A binder to this site on a DUF4326 domain-containing protein from Alphaproteobacteria faces a chemically mixed surface: helices rich in alanine, proline and tryptophan lie beside a loop, with both acidic and basic side chains close by. The binder here is a nanobody (VHH), numbered sequentially along its chain. All structures and binding effects described are computed, and none has been measured experimentally.

Target sequence: MSKPVRVQLKRTKGWKMPPNTVKVDRSTKWGNPFTASGCREAGYYGSDAAINARCVDAFSVWLGPSWRCNWDGPASEAARALILSDIAKLRGKNLACWCKPGDPCHADVLLEIANSGEQS

Starting nanobody: EVQLLESGGGEVQPGGSLRLSCAASGFTVSDHYMSWYRQAPGKQREWVSVINNEGDIAYAESVKGRFTISRDNAKNTLYLQMSSLRAEDTAVYYCAKFGIDFFYEDVYWGQGTLVTVKP

Predicted starting complex, target first:
Amino acid sequence: MSKPVRVQLKRTKGWKMPPNTVKVDRSTKWGNPFTASGCREAGYYGSDAAINARCVDAFSVWLGPSWRCNWDGPASEAARALILSDIAKLRGKNLACWCKPGDPCHADVLLEIANSGEQS
Amino acid sequence: EVQLLESGGGEVQPGGSLRLSCAASGFTVSDHYMSWYRQAPGKQREWVSVINNEGDIAYAESVKGRFTISRDNAKNTLYLQMSSLRAEDTAVYYCAKFGIDFFYEDVYWGQGTLVTVKP
């Protein structure tokens, strides 16, 4: 059995979601609530790529054990609880989002958390 | 203008039930993350339950199986059905509406409604 991987969603004709794959884009509760526009409004500057990387880093820290140091607030707490209450359901599943292979993506964060300490 | 008006609190015996309501105006409840929080005397406000715009729901472990969050889109109202109430559920219960970006918090609170579970 192969290890679970990130899969790029595509709109091309004939493309189909692989089996054992869950969509984790922003249309789902798994989406990254740290947006590029929010990042810039908070005073971070840089290229679109740099801003995207900050959004993914924020997502990672937010779901991690020290989240209260940076993101301790009621909205962040409630949304975090939504993800973590169901994170075990992602164990062993491929995760699909729109990000290009090699680009920073919140799906990689979800893969790590869902499969943490697990042997494939 | 965003307003959240909680009601339905009161005194109840252990094992009893109450339904809290949160009437919303200035926005559509089903378009947002909506949540219940509570604050017991001398304690920090704690999260109870959340429902998002997609209808996904989560509960704090302490209330799971006893509380049910729901909404009525026609009345633009959020609900919390509480059952099997315990003394530790005594608190002021708050309804909250969230923005979707967490680089900065955008939260609107109701005034709260008191729930007292008498021993």

In the starting model, nanobody framework residues Y37, W47 and W109 meet the target helix around P74 to A81, CDR1 and CDR2 converge on target L82, and CDR3 reaches target P33, F34, W62 and W71. Each variant is built on and compared with the reference, the best design up to that point. Edits always refer to the nanobody.

I100L, in CDR3, ranks better and becomes the reference. Isoleucine and leucine alike only graze target P33, and nanobody D101 loses a hydrogen bond to the backbone of target T35. These contacts do not explain the gain.

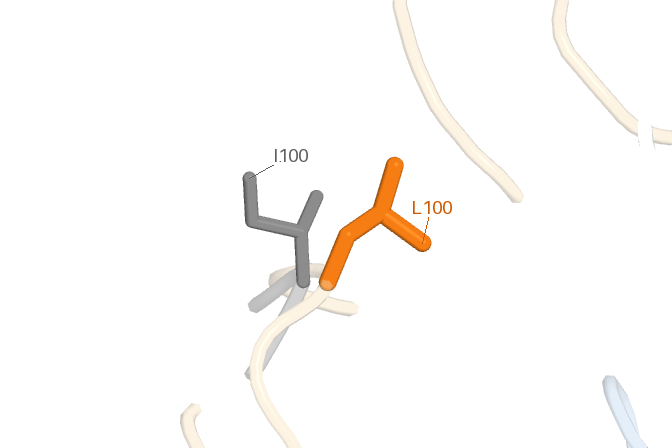
I100L, with no target residue near enough to draw; close-ups show the old side chain in gray, the new one in orange and target residues in blue. Throughout, dashed lines are the polar contacts of just the one model drawn; the text goes by what most predictions agree on, which may be fewer bonds.

E105I, in CDR3, gives a poorer predicted binder. The glutamate rests against target G73 and A75 and hydrogen-bonds to the backbone of target A75 and S76. An isoleucine side chain cannot make such bonds, which may be why the variant has no reliably modelled position on the target.

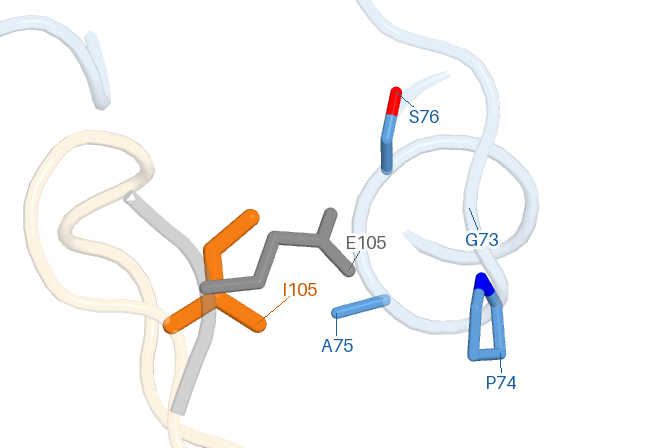
E105I beside target G73, P74, A75 and S76.

With H32Y in CDR1 and G99L and Y104F in CDR3, predicted affinity rises sharply, and all three edits are carried forward. Neither Y32 nor L99 keeps a steady contact with the target. Position 104, however, moves from target E41 to a largely nonpolar patch of target P33, F34, W62, W71, A75 and S76. Nanobody L100 also settles against target P33, while V107 loosens from target P74. Removing the tyrosine hydroxyl plausibly makes the ring easier to bury, but no edit is isolated here.

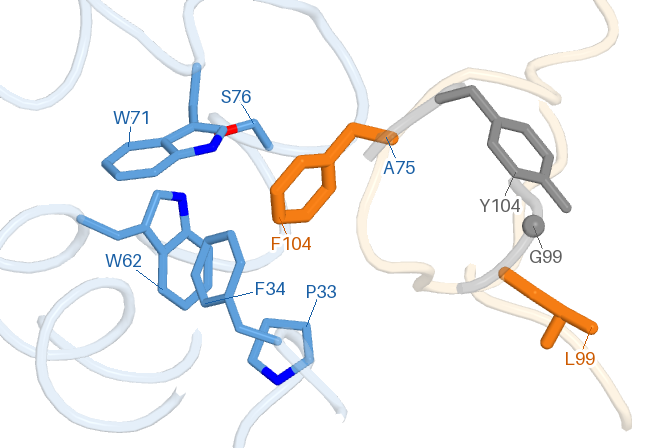
Y104F and G99L near target P33, F34, W62 and W71, with the old binder laid onto the new pose.

V107L, in CDR3, ranks far worse. The longer leucine sits against target P74 and A75, which valine only brushes, but nanobody Y33, L100 and F102 lose their contacts with target A79, P33 and F34, respectively. Extra bulk here may improve the local fit at the expense of the wider interface.

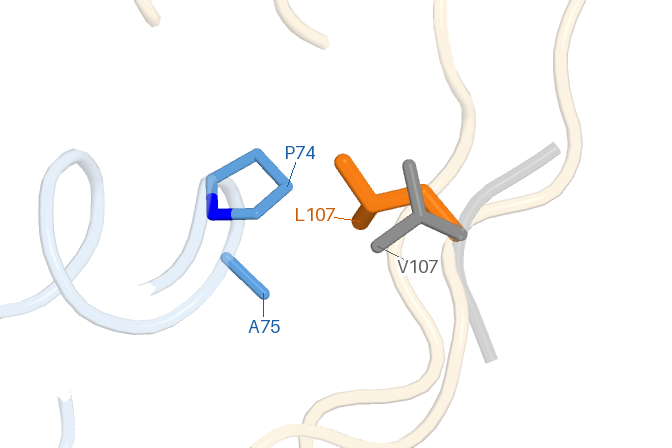
V107L beside target P74 and A75.

A58M, in CDR2, is predicted to destabilize the complex strongly. The alanine methyl lies against target L82, whereas the methionine variant cannot be placed with confidence. There is probably too little room against this helix for a long side chain.

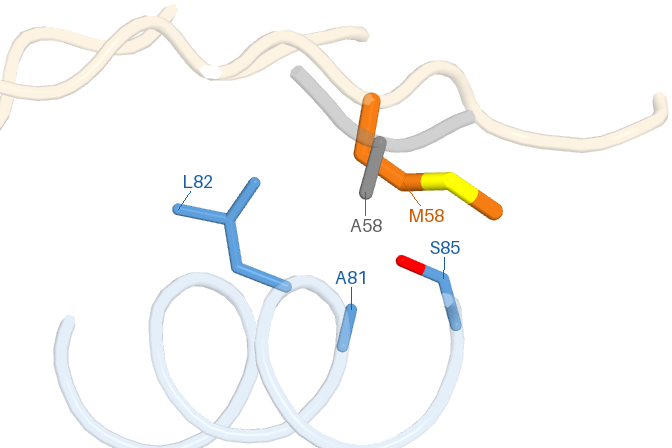
A58M beside target A81, L82 and S85.

Combining A58L in CDR2 with F102N and F104M in CDR3 gives a much poorer predicted binder, whose placement is uncertain. In the reference, A58 touches target L82, F102 meets target F34, G38 and C39, and F104 covers the patch around target W62 and W71. Crowding at position 58 and the loss of either ring could all contribute.

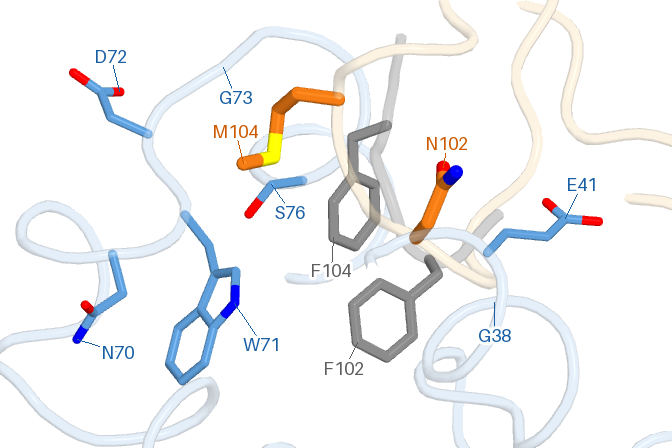
F104M and F102N near target G38, E41, W71 and S76.

F103I, in CDR3, is predicted to stabilize the complex and joins the reference. Phenylalanine lies against target E41 and A42. With isoleucine the pose shifts: the side chain nestles among target P33, W62, A75, S76 and A79, and its backbone hydrogen-bonds to that of target S76. Nanobody L100 also reaches target G31, and D101 forms a salt bridge with target R26. A compact, branched hydrocarbon appears to suit this patch, with nanobody F104 now alongside on target F34, W71 and S76.

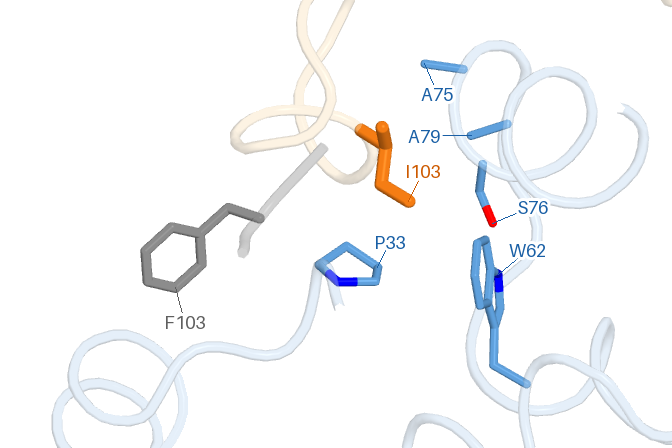
F103I among target P33, W62, A75, S76 and A79, with the old binder laid onto the new pose.

The variant carrying Y33V, I57T and L100I, one edit in each CDR, ranks far worse and yields no dependable binding geometry. In the reference, Y33 covers target A79 and L82, I57 skims target L82 and S85, and L100 meets target G31 and P33. Valine may be too short to replace the ring, although the three effects cannot be separated.

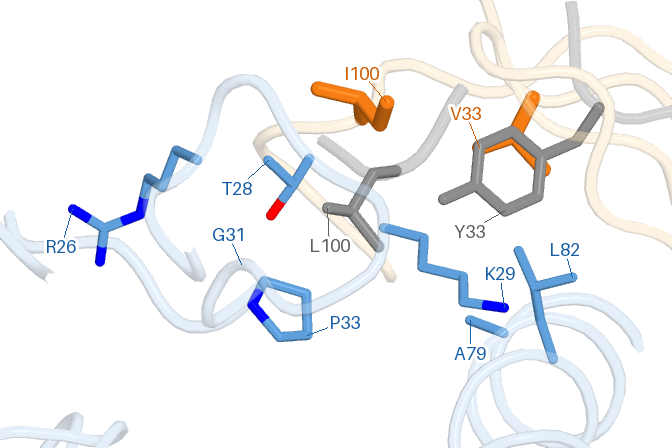
L100I and Y33V near target G31, P33, A79 and L82.

With I103D, in CDR3, predicted affinity falls. Aspartate gives up the isoleucine's contacts, including the backbone hydrogen bond, and makes only a glancing approach to target G38. The cost of burying a carboxylate among nonpolar groups is a likely cause.

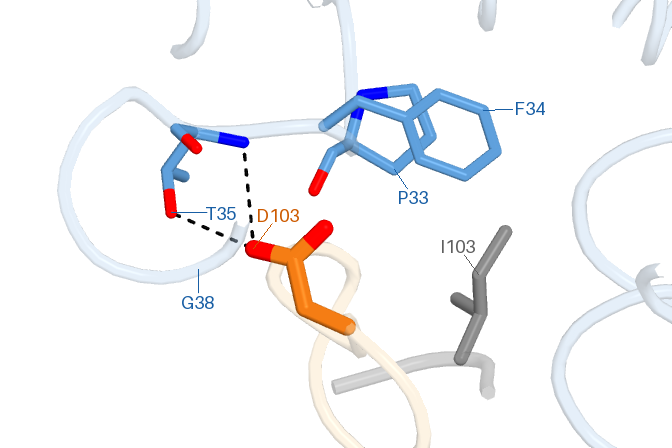
I103D near target P33, F34, T35 and G38, with the old binder laid onto the new pose.

D56N in CDR2, together with I103G and F104L in CDR3, ranks worse. In a shifted pose, N56 hydrogen-bonds to the backbone of target S27 and T28, giving up a salt bridge with target K29 but removing a like charge near target D86. Neither G103 nor L104 holds a steady contact, and the salt bridge to target R26 disappears. The lost CDR3 contacts seem to outweigh the new hydrogen bonds.

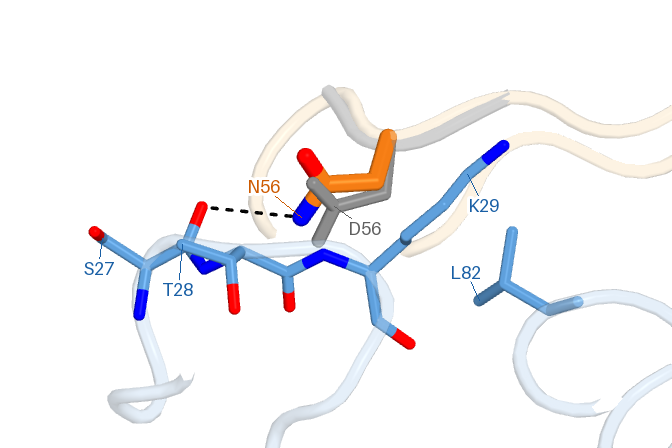
D56N near target S27, T28, K29 and L82, with the old binder laid onto the new pose.

The CDR3 edits D101Y, I103M and V107T together give a much poorer predicted binder that cannot be reliably positioned. They remove the charge paired with target R26, reshape the side chain against target W62 and introduce a hydroxyl where valine meets target P74. Any of these could be responsible.

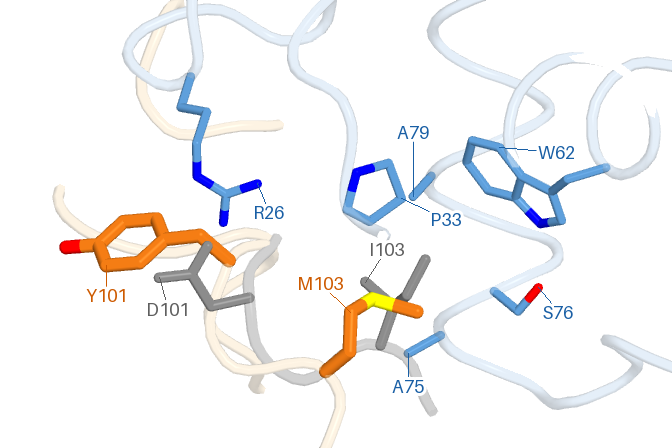
I103M and D101Y near target R26, P33 and W62, with the variant laid onto the earlier design's pose.

With Y33F, in CDR1, predicted affinity falls steeply. Both rings contact target A79 and L82, yet CDR3 loses its contacts from L100 to target G31, D101 to target R26 and I103 to target P33. The hydroxyl may help maintain the pose, but the local contacts do not show how.

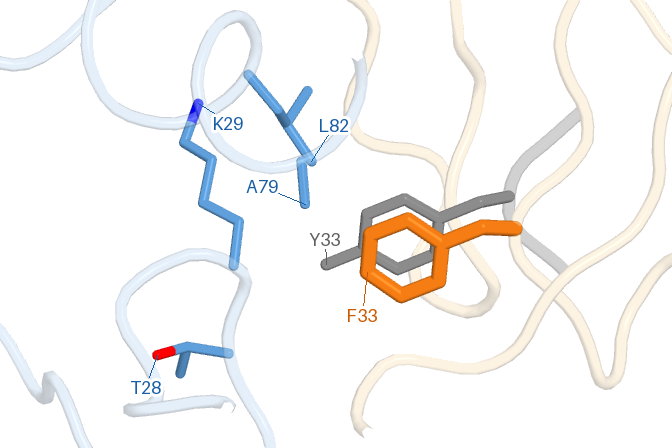
Y33F near target T28, K29, A79 and L82.

F98R, in CDR3, is predicted to destabilize the complex greatly. The phenyl ring lies over target A75 and A78, while the arginine variant has no well-defined placement. These alanines offer no complementary charge, so a guanidinium group is presumably ill suited to them.

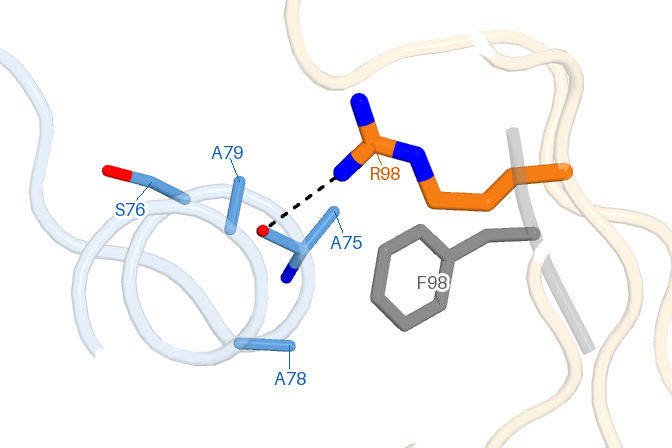
F98R beside target A75, S76, A78 and A79.

I103T, in CDR3, ranks worse. Threonine makes no lasting contact with the patch around target W62, and the neighbouring contacts with target G31 and R26 are lost too. Since threonine is also β-branched, isoleucine's greater size and nonpolar character probably matter more than branching alone.

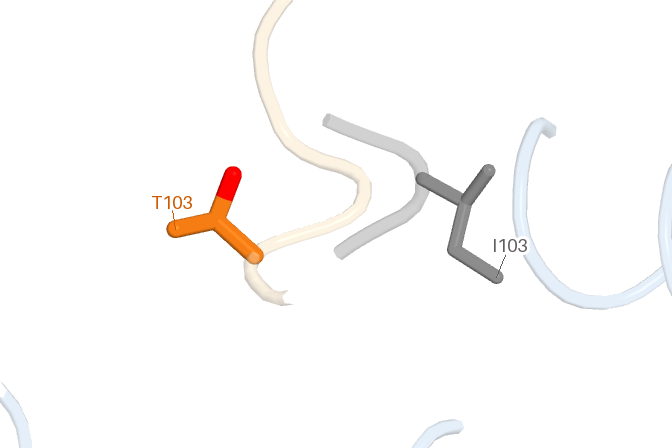
I103T, with the old binder laid onto the new pose and no target residue near enough to draw.

D56F and A58M in CDR2, with F98W in CDR3, give a much poorer predicted binder, and its binding mode is unresolved. The edits remove the charge paired with target K29 and enlarge side chains facing target A81 and L82 and target A75 and A78. A58M is damaging by itself in an earlier reference, so little can be concluded about the other two.

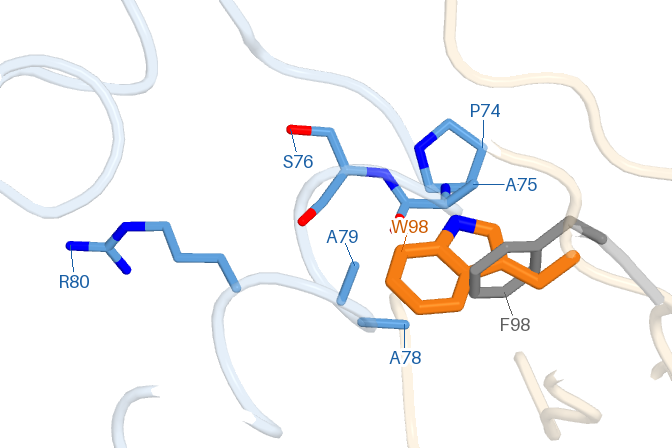
F98W near target P74, A75, A78 and A79, with the variant laid onto the earlier design's pose.

T28A in CDR1, with L100I and I103G in CDR3, ranks far worse. Nanobody position 28 has no steady contact in either form, and I100 keeps target P33 but loses target G31. G103 no longer engages the target, D101 parts from target R26, and F104 from target W71. Losing the side chain at 103 is a plausible contributor, though it is not isolated here.

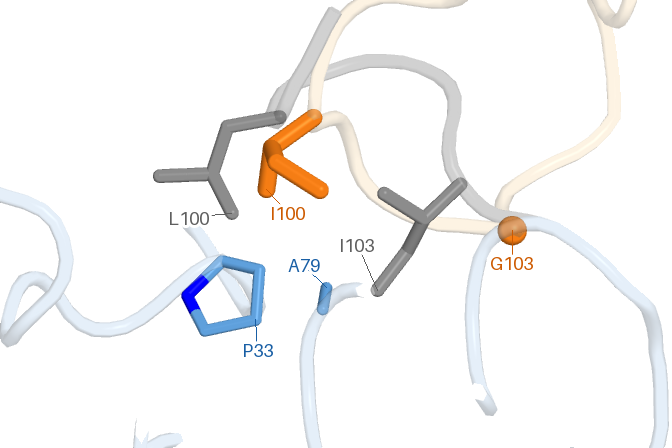
I103G and L100I near target P33 and A79, with the old binder laid onto the new pose.

The best design overall carries H32Y, G99L, I100L, F103I and Y104F. It ranks far better than the starting nanobody, and its interface is predicted with confidence.

Final nanobody: EVQLLESGGGEVQPGGSLRLSCAASGFTVSDYYMSWYRQAPGKQREWVSVINNEGDIAYAESVKGRFTISRDNAKNTLYLQMSSLRAEDTAVYYCAKFLLDFIFEDVYWGQGTLVTVKP

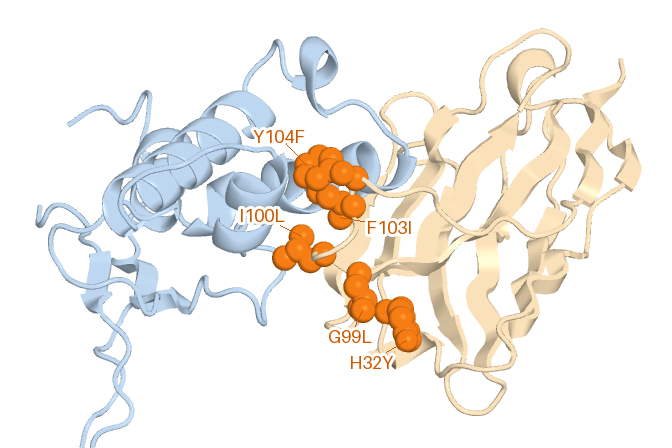
The whole final complex, with the target in pale blue, the binder in pale orange and side chains that differ from the start as orange spheres.

The predictions favor a binder that covers the patch formed by target P33, F34, W62, W71, A75 and S76 with nonpolar CDR3 side chains: isoleucine at 103, with leucine at 100 and phenylalanine at 104 nearby, though F104 is tested only in combination. Along the helix from target P74 to L82, they favor tyrosine at nanobody position 33, phenylalanine at 98, and the modest bulk of A58 and V107. Among the nanobody's acidic residues, D56 and D101 pair with target K29 and R26, although neither is edited alone, and glutamate is preferred to isoleucine at 105. The changes to avoid, on these predictions, are added bulk at 58 or 107, a positive charge at 98, a small polar or acidic residue at 103, and loss of the hydroxyl at 33.